# Designing a minibinder against a Chloroflexus VapC toxin

A binder at this site faced two kinds of chemistry at once. Phenylalanine, leucine and tyrosine side chains offered a hydrophobic surface to cover, but arginines and acidic residues lay close by, and burying a charge without a partner is costly. The target was a VapC family toxin from a type II toxin-antitoxin system of Chloroflexus sp.

Target sequence: MFTLDASVLMRRINARDPAAIVCDELLEAIRLKAIPLVEPLLVLPEVAGAFSRFFRDPMRGRVYADLLRDLPHTTYVPIDAALAQAAAELAADQFLRGADAVYAAVALRYDTTLVSLDDEHHRYLSGVIAVQTPAAALATLHGCGQVAV

Starting binder, 93 residues: KKKKKKKKLKKKLKKILKKFLKMLKKLKKKVEKNGKSPKHVKIFLAILFKDMNKYVNDDDDDDDKDDDEDDKDIDKMRALIFLYKDLKLLVNR

The two are predicted to dock like this:
């Protein structure tokens, strides 16, 4: 199971860097293998705002967030008091931005792998939760490791 | 020379977008046959159709476009391809 950082969703559609391709490939592999996603509900306003700014059109932002909400195999986690407290502790202890800490708190609570392109997430969270790049997550789904029986 | 490479990429993306527009037309017929499709799916279909046609039907070999305008066009055309993939996933669930 994965928790995708918002940038993984956004870079595949509005970035010219090489990460956009691997993020798209990862999302296609997740769909084909029906891999469960667990996302904070916060991801919806983040995507809506990013799309609205990218297209300079509020309607495109709103409609894409609605489409993302209806995608299969994704659980959206609201921020309850327990999750907010866990996120606050992670933000303080691991020097995270508040929104990033919400994604990390979801990953911790549901025992998912956080998929992130942010070097600080890999640096500060690797001893607390499982963190992978999109490329590493894609490789895990394809089973590219050596098998020692 | 960078400007010529971007013009080549833009033309290549237009050809790719023509193929996706054909696939989008098929997807639209599938959504219309399924009278229970959500309103936001139909709206997103209409938006994608409008946007793809904008770039496919643009006869613009206009050398007056600067590099920033070409970069934005390339970014938007790539985004439309990715957005089609998300829409197809939802419709074909």
């Amino acid at each position: 199971m994965f928790t995708l950082d918002a940038s993984v969703l956004m870079r595949r559609i509005n970035a010219r860097d090489p990460a956009a391709i691997v993020c798209d490939e990862l999302l296609e592999a997740i769909r084909l293998k029906a891999i469960p996603l667990v996302e904070p509900l916060l991801v919806l306003p983040e995507v809506a705002g990013a799309f609205s700014r990218f297209f300079r059109d509020p309607m495109r932002g709103r409609v894409y967030a609605d489409l993302l909400r209806d995608l299969p195999h994704t659980t959206y986690v609201p921020i309850d008091a327990a999750l907010a407290q866990a996120a606050a502790e992670l933000a303080a202890d691991q020097f995270l931005r508040g929104a990033d800490a919400v994604y990390a708190a979801v990953a911790l609570r549901y025992d998912t792998t956080l998929v992130s392109l942010d070097d600080e997430h890999h640096r500060y969270l690797s001893g607390v939760i499982a963190v992978q790049t999109p490329a590493a997550a894609l490789a895990t789904l394809h089973g590219c490791g050596q098998v020692a029986v | 020379k960078k400007k010529k490479k971007k013009k080549k990429l833009k033309k290549k993306l237009k050809k790719i977008l023509k193929k996706f527009l054909k696939m989008l037309k098929k997807l639209k017929k599938k959504v219309e046959k399924n009278g229970k499709s959500p309103k936001h799916v139909k709206i997103f279909l209409a938006i994608l159709f409008k946007d793809m046609n904008k770039y496919v039907n643009d006869d613009d070999d206009d050398d007056d476009k600067d590099d920033d305008e070409d970069d934005k066009d390339i970014d938007k055309m790539r985004a439309l391809i990715f957005l089609y993939k998300d829409l197809k996933l939802l419709v074909n669930r």

All structures were computer models, and every binding outcome was predicted from them rather than measured. The binder met the target mainly through its second and third helices. Each mutant was built on and compared with the parent sequence, meaning the best design at that point. Substitutions always refer to the binder.

## The binder's two contact helices

The F44L/F82Y mutant's predicted binding paralleled that of the parent sequence, and neither substitution was kept. On helix 2, leucine still covered target V63 and L67 but no longer reached Y64. On helix 3, tyrosine stayed against target R12 and D24, lost I13 and made a backbone hydrogen bond with R12. Gains and losses may have cancelled.

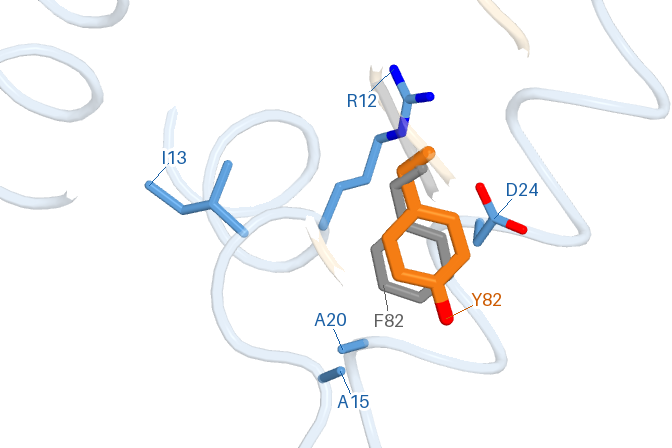
F82Y beside target R12, I13 and D24, with the old side chain in gray, the new one in orange and target residues in blue. In every panel, a dashed line is a polar contact in that particular model; the text goes by what most predictions agree on, which may be fewer bonds.

The L90V form was predicted to grip the target more tightly, and it became the parent sequence. Near the end of helix 3, valine touched target L67, D70 and L71, just as leucine had. Elsewhere, binder D86 gained contact with target L71 and binder D75 hydrogen-bonded to the backbone of target A15, while binder K85 lost its salt bridge to target D24. The shorter side chain may have let the helix settle differently.

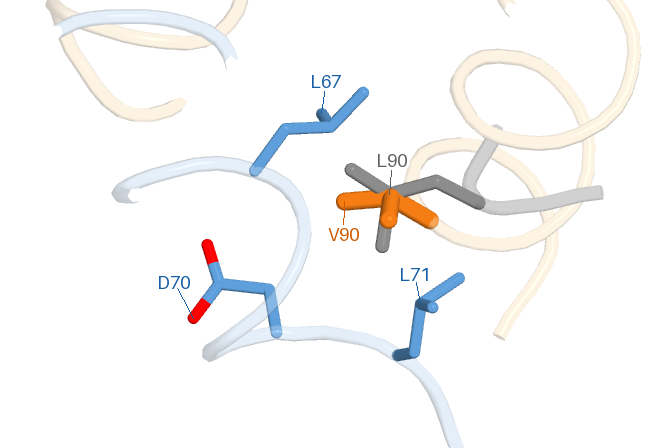
L90V beside target L67, D70 and L71.

After D75I and L87P, the binder showed a large loss in predicted affinity, and both were dropped. D75 had bonded to the backbone of target A15 and rested against F54, while binder L87 had covered target L67. The mutant could not be placed reliably on the target. Proline lacks the amide hydrogen that a helix needs and may have disrupted helix 3, although its effect was not separated from that of D75I.

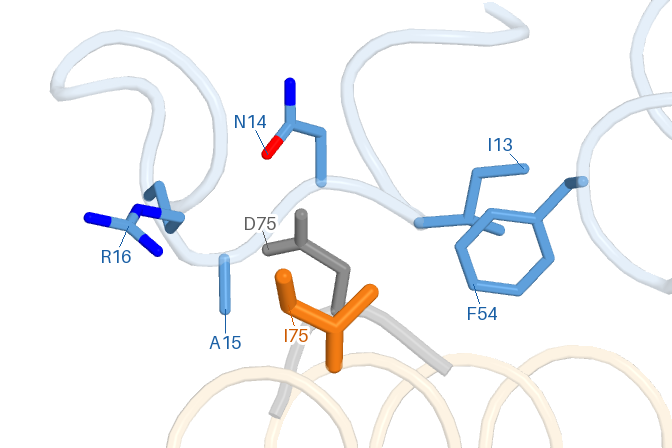
D75I near target A15, R16 and F54.

The computed verdict on K54E, L80D and L89Y was improved binding, and all were carried forward. On helix 3, position 80 traded a hydrophobic contact with target F55 for a salt bridge to R60. Tyrosine at binder position 89 kept leucine's contacts with target R31 and L71 and extended to P72. Binder position 54, on helix 2, had no persistent contact in either form. Charge pairing and wider coverage were both plausible contributors, but neither was tested alone.

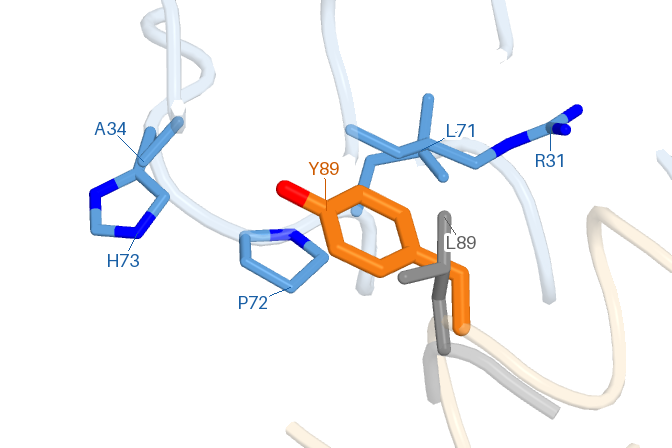
L89Y among target R31, L71 and P72.

## Polar contacts around the hydrophobic surface

The D86E mutant was predicted to underperform the parent sequence by a wide margin and was discarded. From helix 3, aspartate had formed salt bridges with target R12 and R31 and a hydrogen bond with Y64. Glutamate kept the salt bridges and still touched the tyrosine, but the hydrogen bond disappeared, as did the contact between binder V90 and target L71. Because the charge was unchanged, the extra methylene probably spoiled a closely fitted polar arrangement.

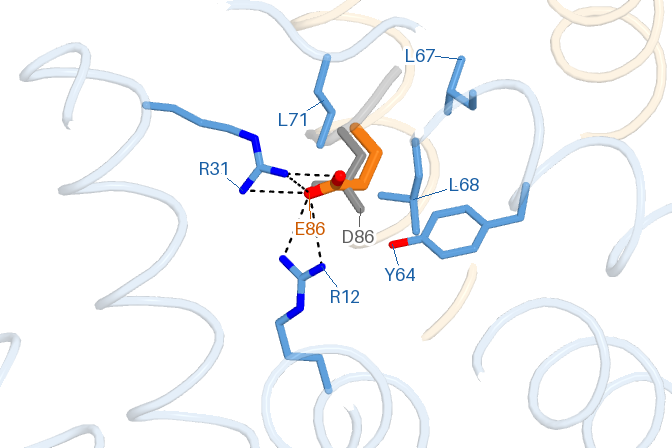
D86E among target R12, R31 and Y64.

The form carrying K76F, L83F and D86F gripped far less tightly in the prediction and was set aside. Binder K76 had lain against target F55, and binder L83 had nestled among target I13, F51, F55 and Y64. No trustworthy bound arrangement emerged for the mutant. Its rings may have crowded the interface, and D86F removed the acidic partner of target R12 and R31, but no single substitution could be blamed.

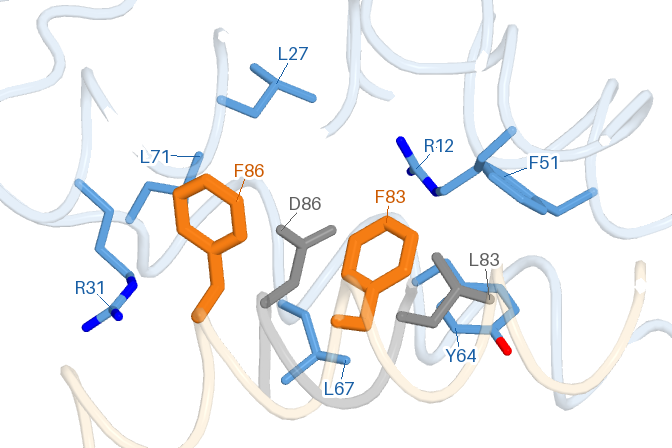
L83F and D86F near target R12, R31, F51 and Y64.

After I47E, predicted affinity fell far below that of the parent sequence, so isoleucine stayed. This helix 2 residue had leaned on target R60. Glutamate still touched the arginine but formed no salt bridge with it, and it brought a negative charge close to target D57. Repulsion, together with the cost of partly burying a carboxylate, was a likely explanation.

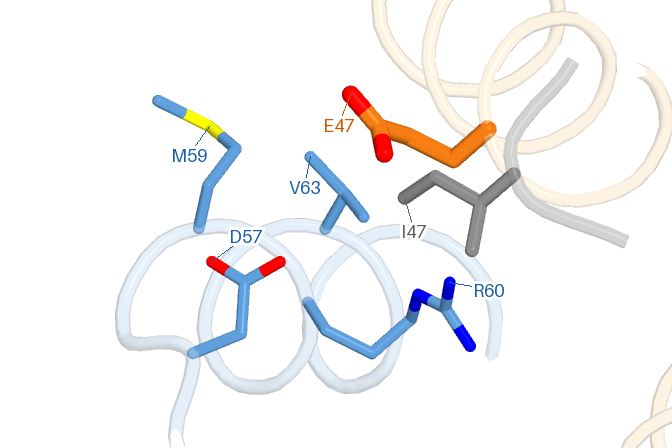
I47E near target D57 and R60.

The modelled verdict on K85Q was unchanged binding, and lysine was retained. Its salt bridge from helix 3 to target D24 vanished, leaving glutamine only grazing target R31. That ion pair apparently contributed little, as is common where water competes for the charges.

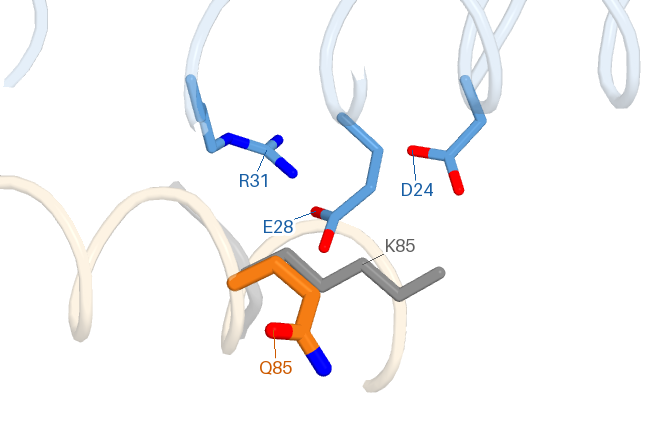
K85Q near target D24, E28 and R31.

The K85R mutant's predicted binding matched that of the parent sequence, which stayed in place. Arginine preserved the salt bridge to target D24. Since keeping and removing the charge gave similar outcomes, this position appeared tolerant of different polar side chains.

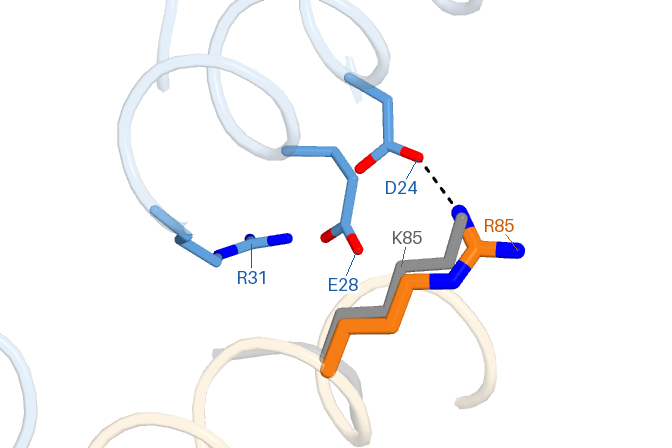
K85R near target D24, E28 and R31.

## The edges of the interface

The form with P38E, R78Q and A79S was predicted to hold the target much less tightly, and none was adopted. In the loop before helix 2, proline had only brushed target D70, and glutamate put a like charge beside it. On helix 3, glutamine kept arginine's contact with target A15. Serine retained only F55 from alanine's contacts with target I13, F54 and F55. Repulsion, a hydroxyl in a hydrophobic spot or the loss of the arginine could each have contributed.

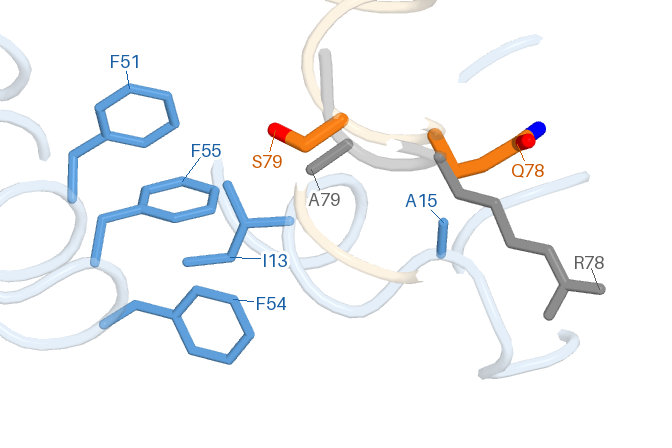
A79S and R78Q near target I13, A15, F54 and F55.

After R93H, the binder showed parity in computed affinity with the parent sequence, and the substitution was not kept. At the binder's C terminus, histidine maintained the contact with target P72 but lost arginine's hydrogen bond to the backbone of target D70. That bond seemed dispensable.

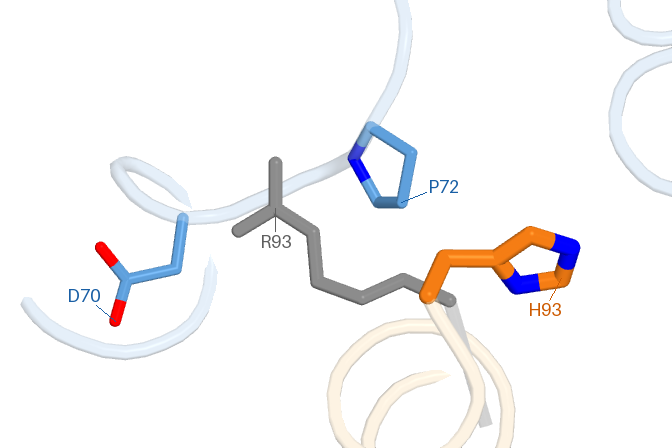
R93H beside target D70 and P72.

The predicted verdict on F82H was essentially unchanged binding, so phenylalanine stayed. It had rested against target R12 and D24. Histidine still touched D24 and hydrogen-bonded both to that residue and to the R12 backbone. The new bonds may only have repaid the cost of drawing a polar ring out of water.

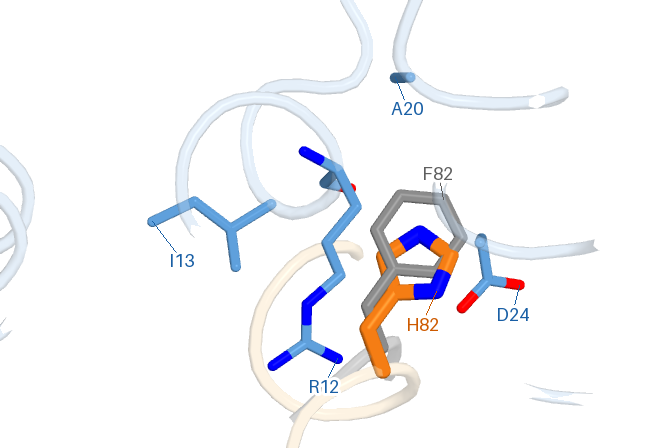
F82H beside target R12 and D24.

The I43V mutant's modelled binding was on a level with the parent sequence and was not carried forward. Shortening this helix 2 side chain gave up target M59 while preserving the contact with V63, which suggested that reaching the methionine mattered little.

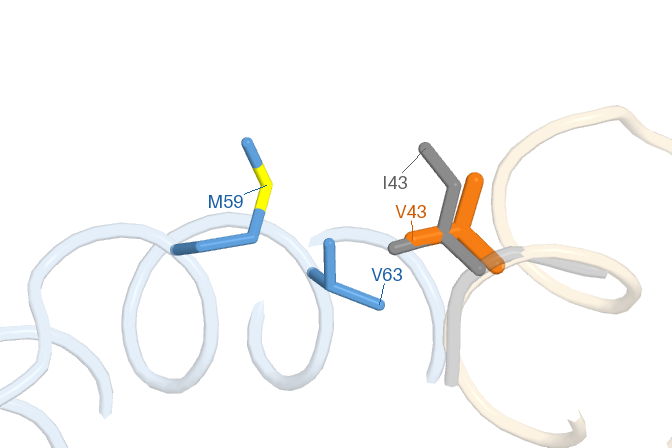
I43V beside target M59 and V63.

The R93W form was predicted to grip less tightly, and arginine remained. Tryptophan lay against target P72 and H73 and lost the hydrogen bond to the target D70 backbone. Histidine had lost that bond without penalty, so the bulky indole was the likelier cause, though the contacts did not show how.

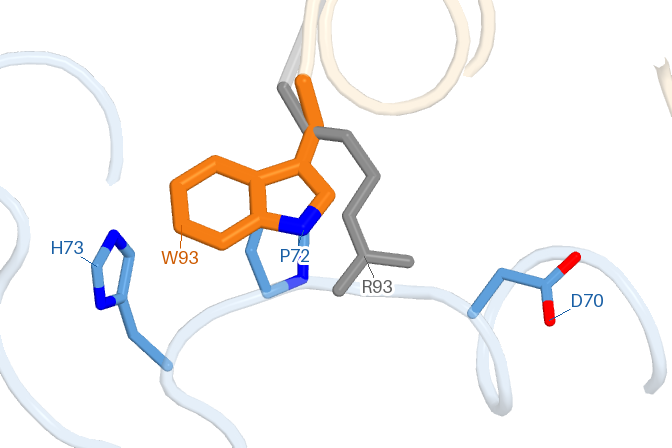
R93W beside target D70, P72 and H73.

## Helix 3 near target R12 to A15, and helix 2 at R60

After F82I, the binder showed a gain in predicted affinity and became the new parent sequence. Isoleucine kept the contacts with target R12 and D24 and added I13. Nearby, binder K85 gained a salt bridge to target E28, while binder L87 lost touch with target L67. A compact, branched side chain may have fitted this spot better than the rings of phenylalanine, tyrosine or histidine.

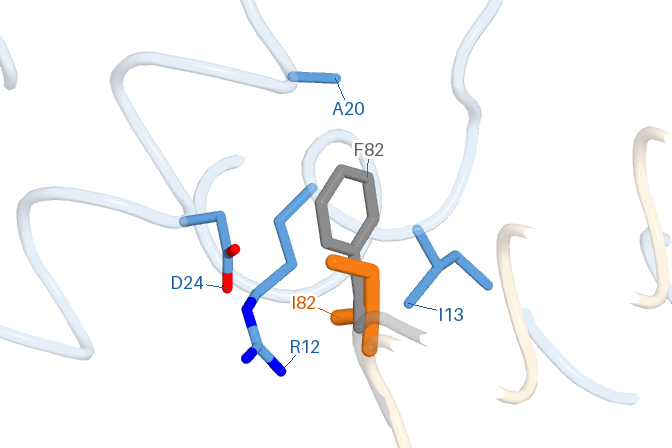
F82I among target R12, I13 and D24.

The computed verdict on I47V with I82T was improved binding, and both were kept. Valine remained against target R60, whereas threonine retained only target R12 from isoleucine's contacts. Binder K76 gained a hydrogen bond to the target F55 backbone and was no longer close to the like charge of target R60, while binder K85 lost target E28. The smaller side chains may have let the helices sit more comfortably, but their separate contributions were unknown.

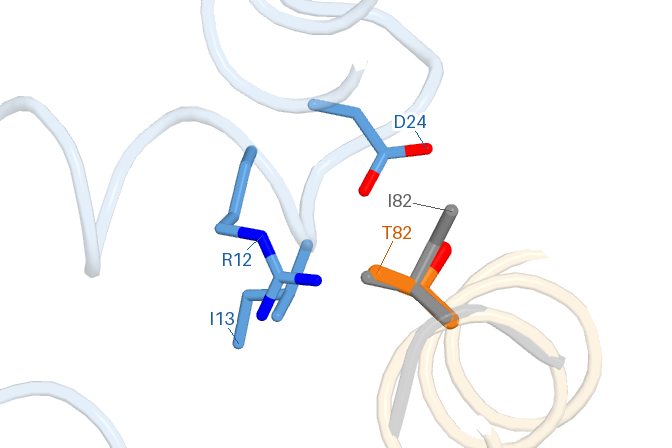
I82T beside target R12, I13 and D24.

The R78N mutant's predicted binding fell far short of the parent sequence, and arginine was kept. Both side chains touched target A15, and no contact was lost elsewhere, so the contacts did not explain the drop. Asparagine's low helix propensity or the missing positive charge may have mattered. The earlier mutant containing R78Q had also removed that charge.

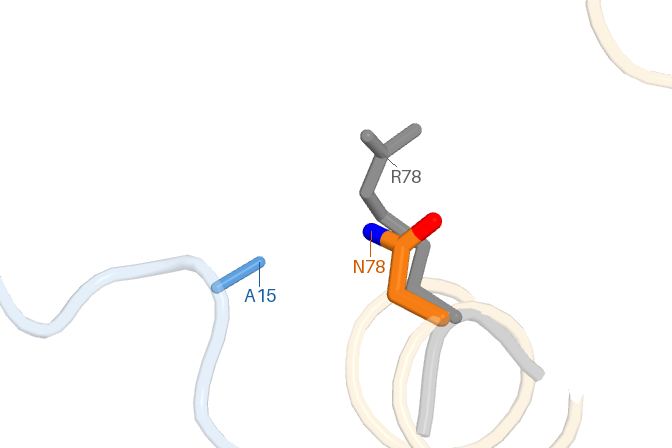
R78N beside target A15.

## The whole interface

The best design overall carried I47V, K54E, L80D, F82T, L89Y and L90V. It was predicted to bind far better than the starting design, and its interface was modelled with confidence.

Final binder: KKKKKKKKLKKKLKKILKKFLKMLKKLKKKVEKNGKSPKHVKIFLAVLFKDMNEYVNDDDDDDDKDDDEDDKDIDKMRADITLYKDLKYVVNR

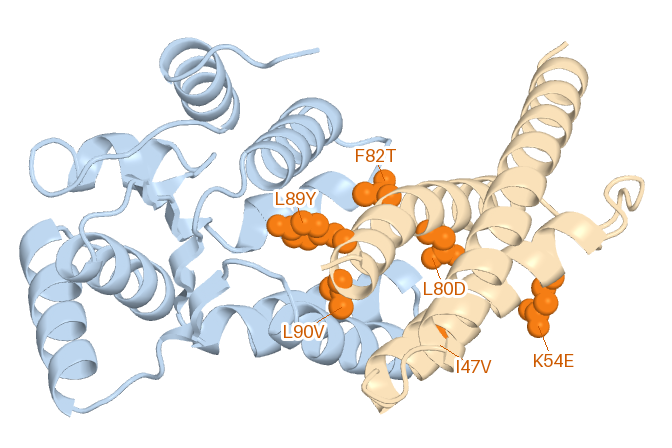
The final complex, with the target in pale blue, the binder in pale orange and side chains that differ from the start as orange spheres.

## What the target wants from a binder

The predictions favored hydrophobic coverage framed by well-placed carboxylates. Binder A79 and L83 covered the target patch formed by I13, F51, F54, F55 and Y64, while binder F44, Y89 and V90 covered the stretch from target V63 to P72. Binder D86 needed aspartate's short reach to engage target R12, R31 and Y64 together. Binder D51 and D80 paired with target R60, and binder D71 and D75 with target R16, although these pairs were not tested individually.

Compact, beta-branched side chains were favored at binder positions 47, 82 and 90, and arginine was worth keeping at 78. Positions 43 and 85 tolerated the modest changes tried. The predictions argued against glutamate at binder positions 47 or 86, asparagine at 78 and tryptophan at 93. Proline within helix 3, added rings on its contact face, serine at 79 and an acid near target D70 also looked risky, though each was tested only alongside other substitutions.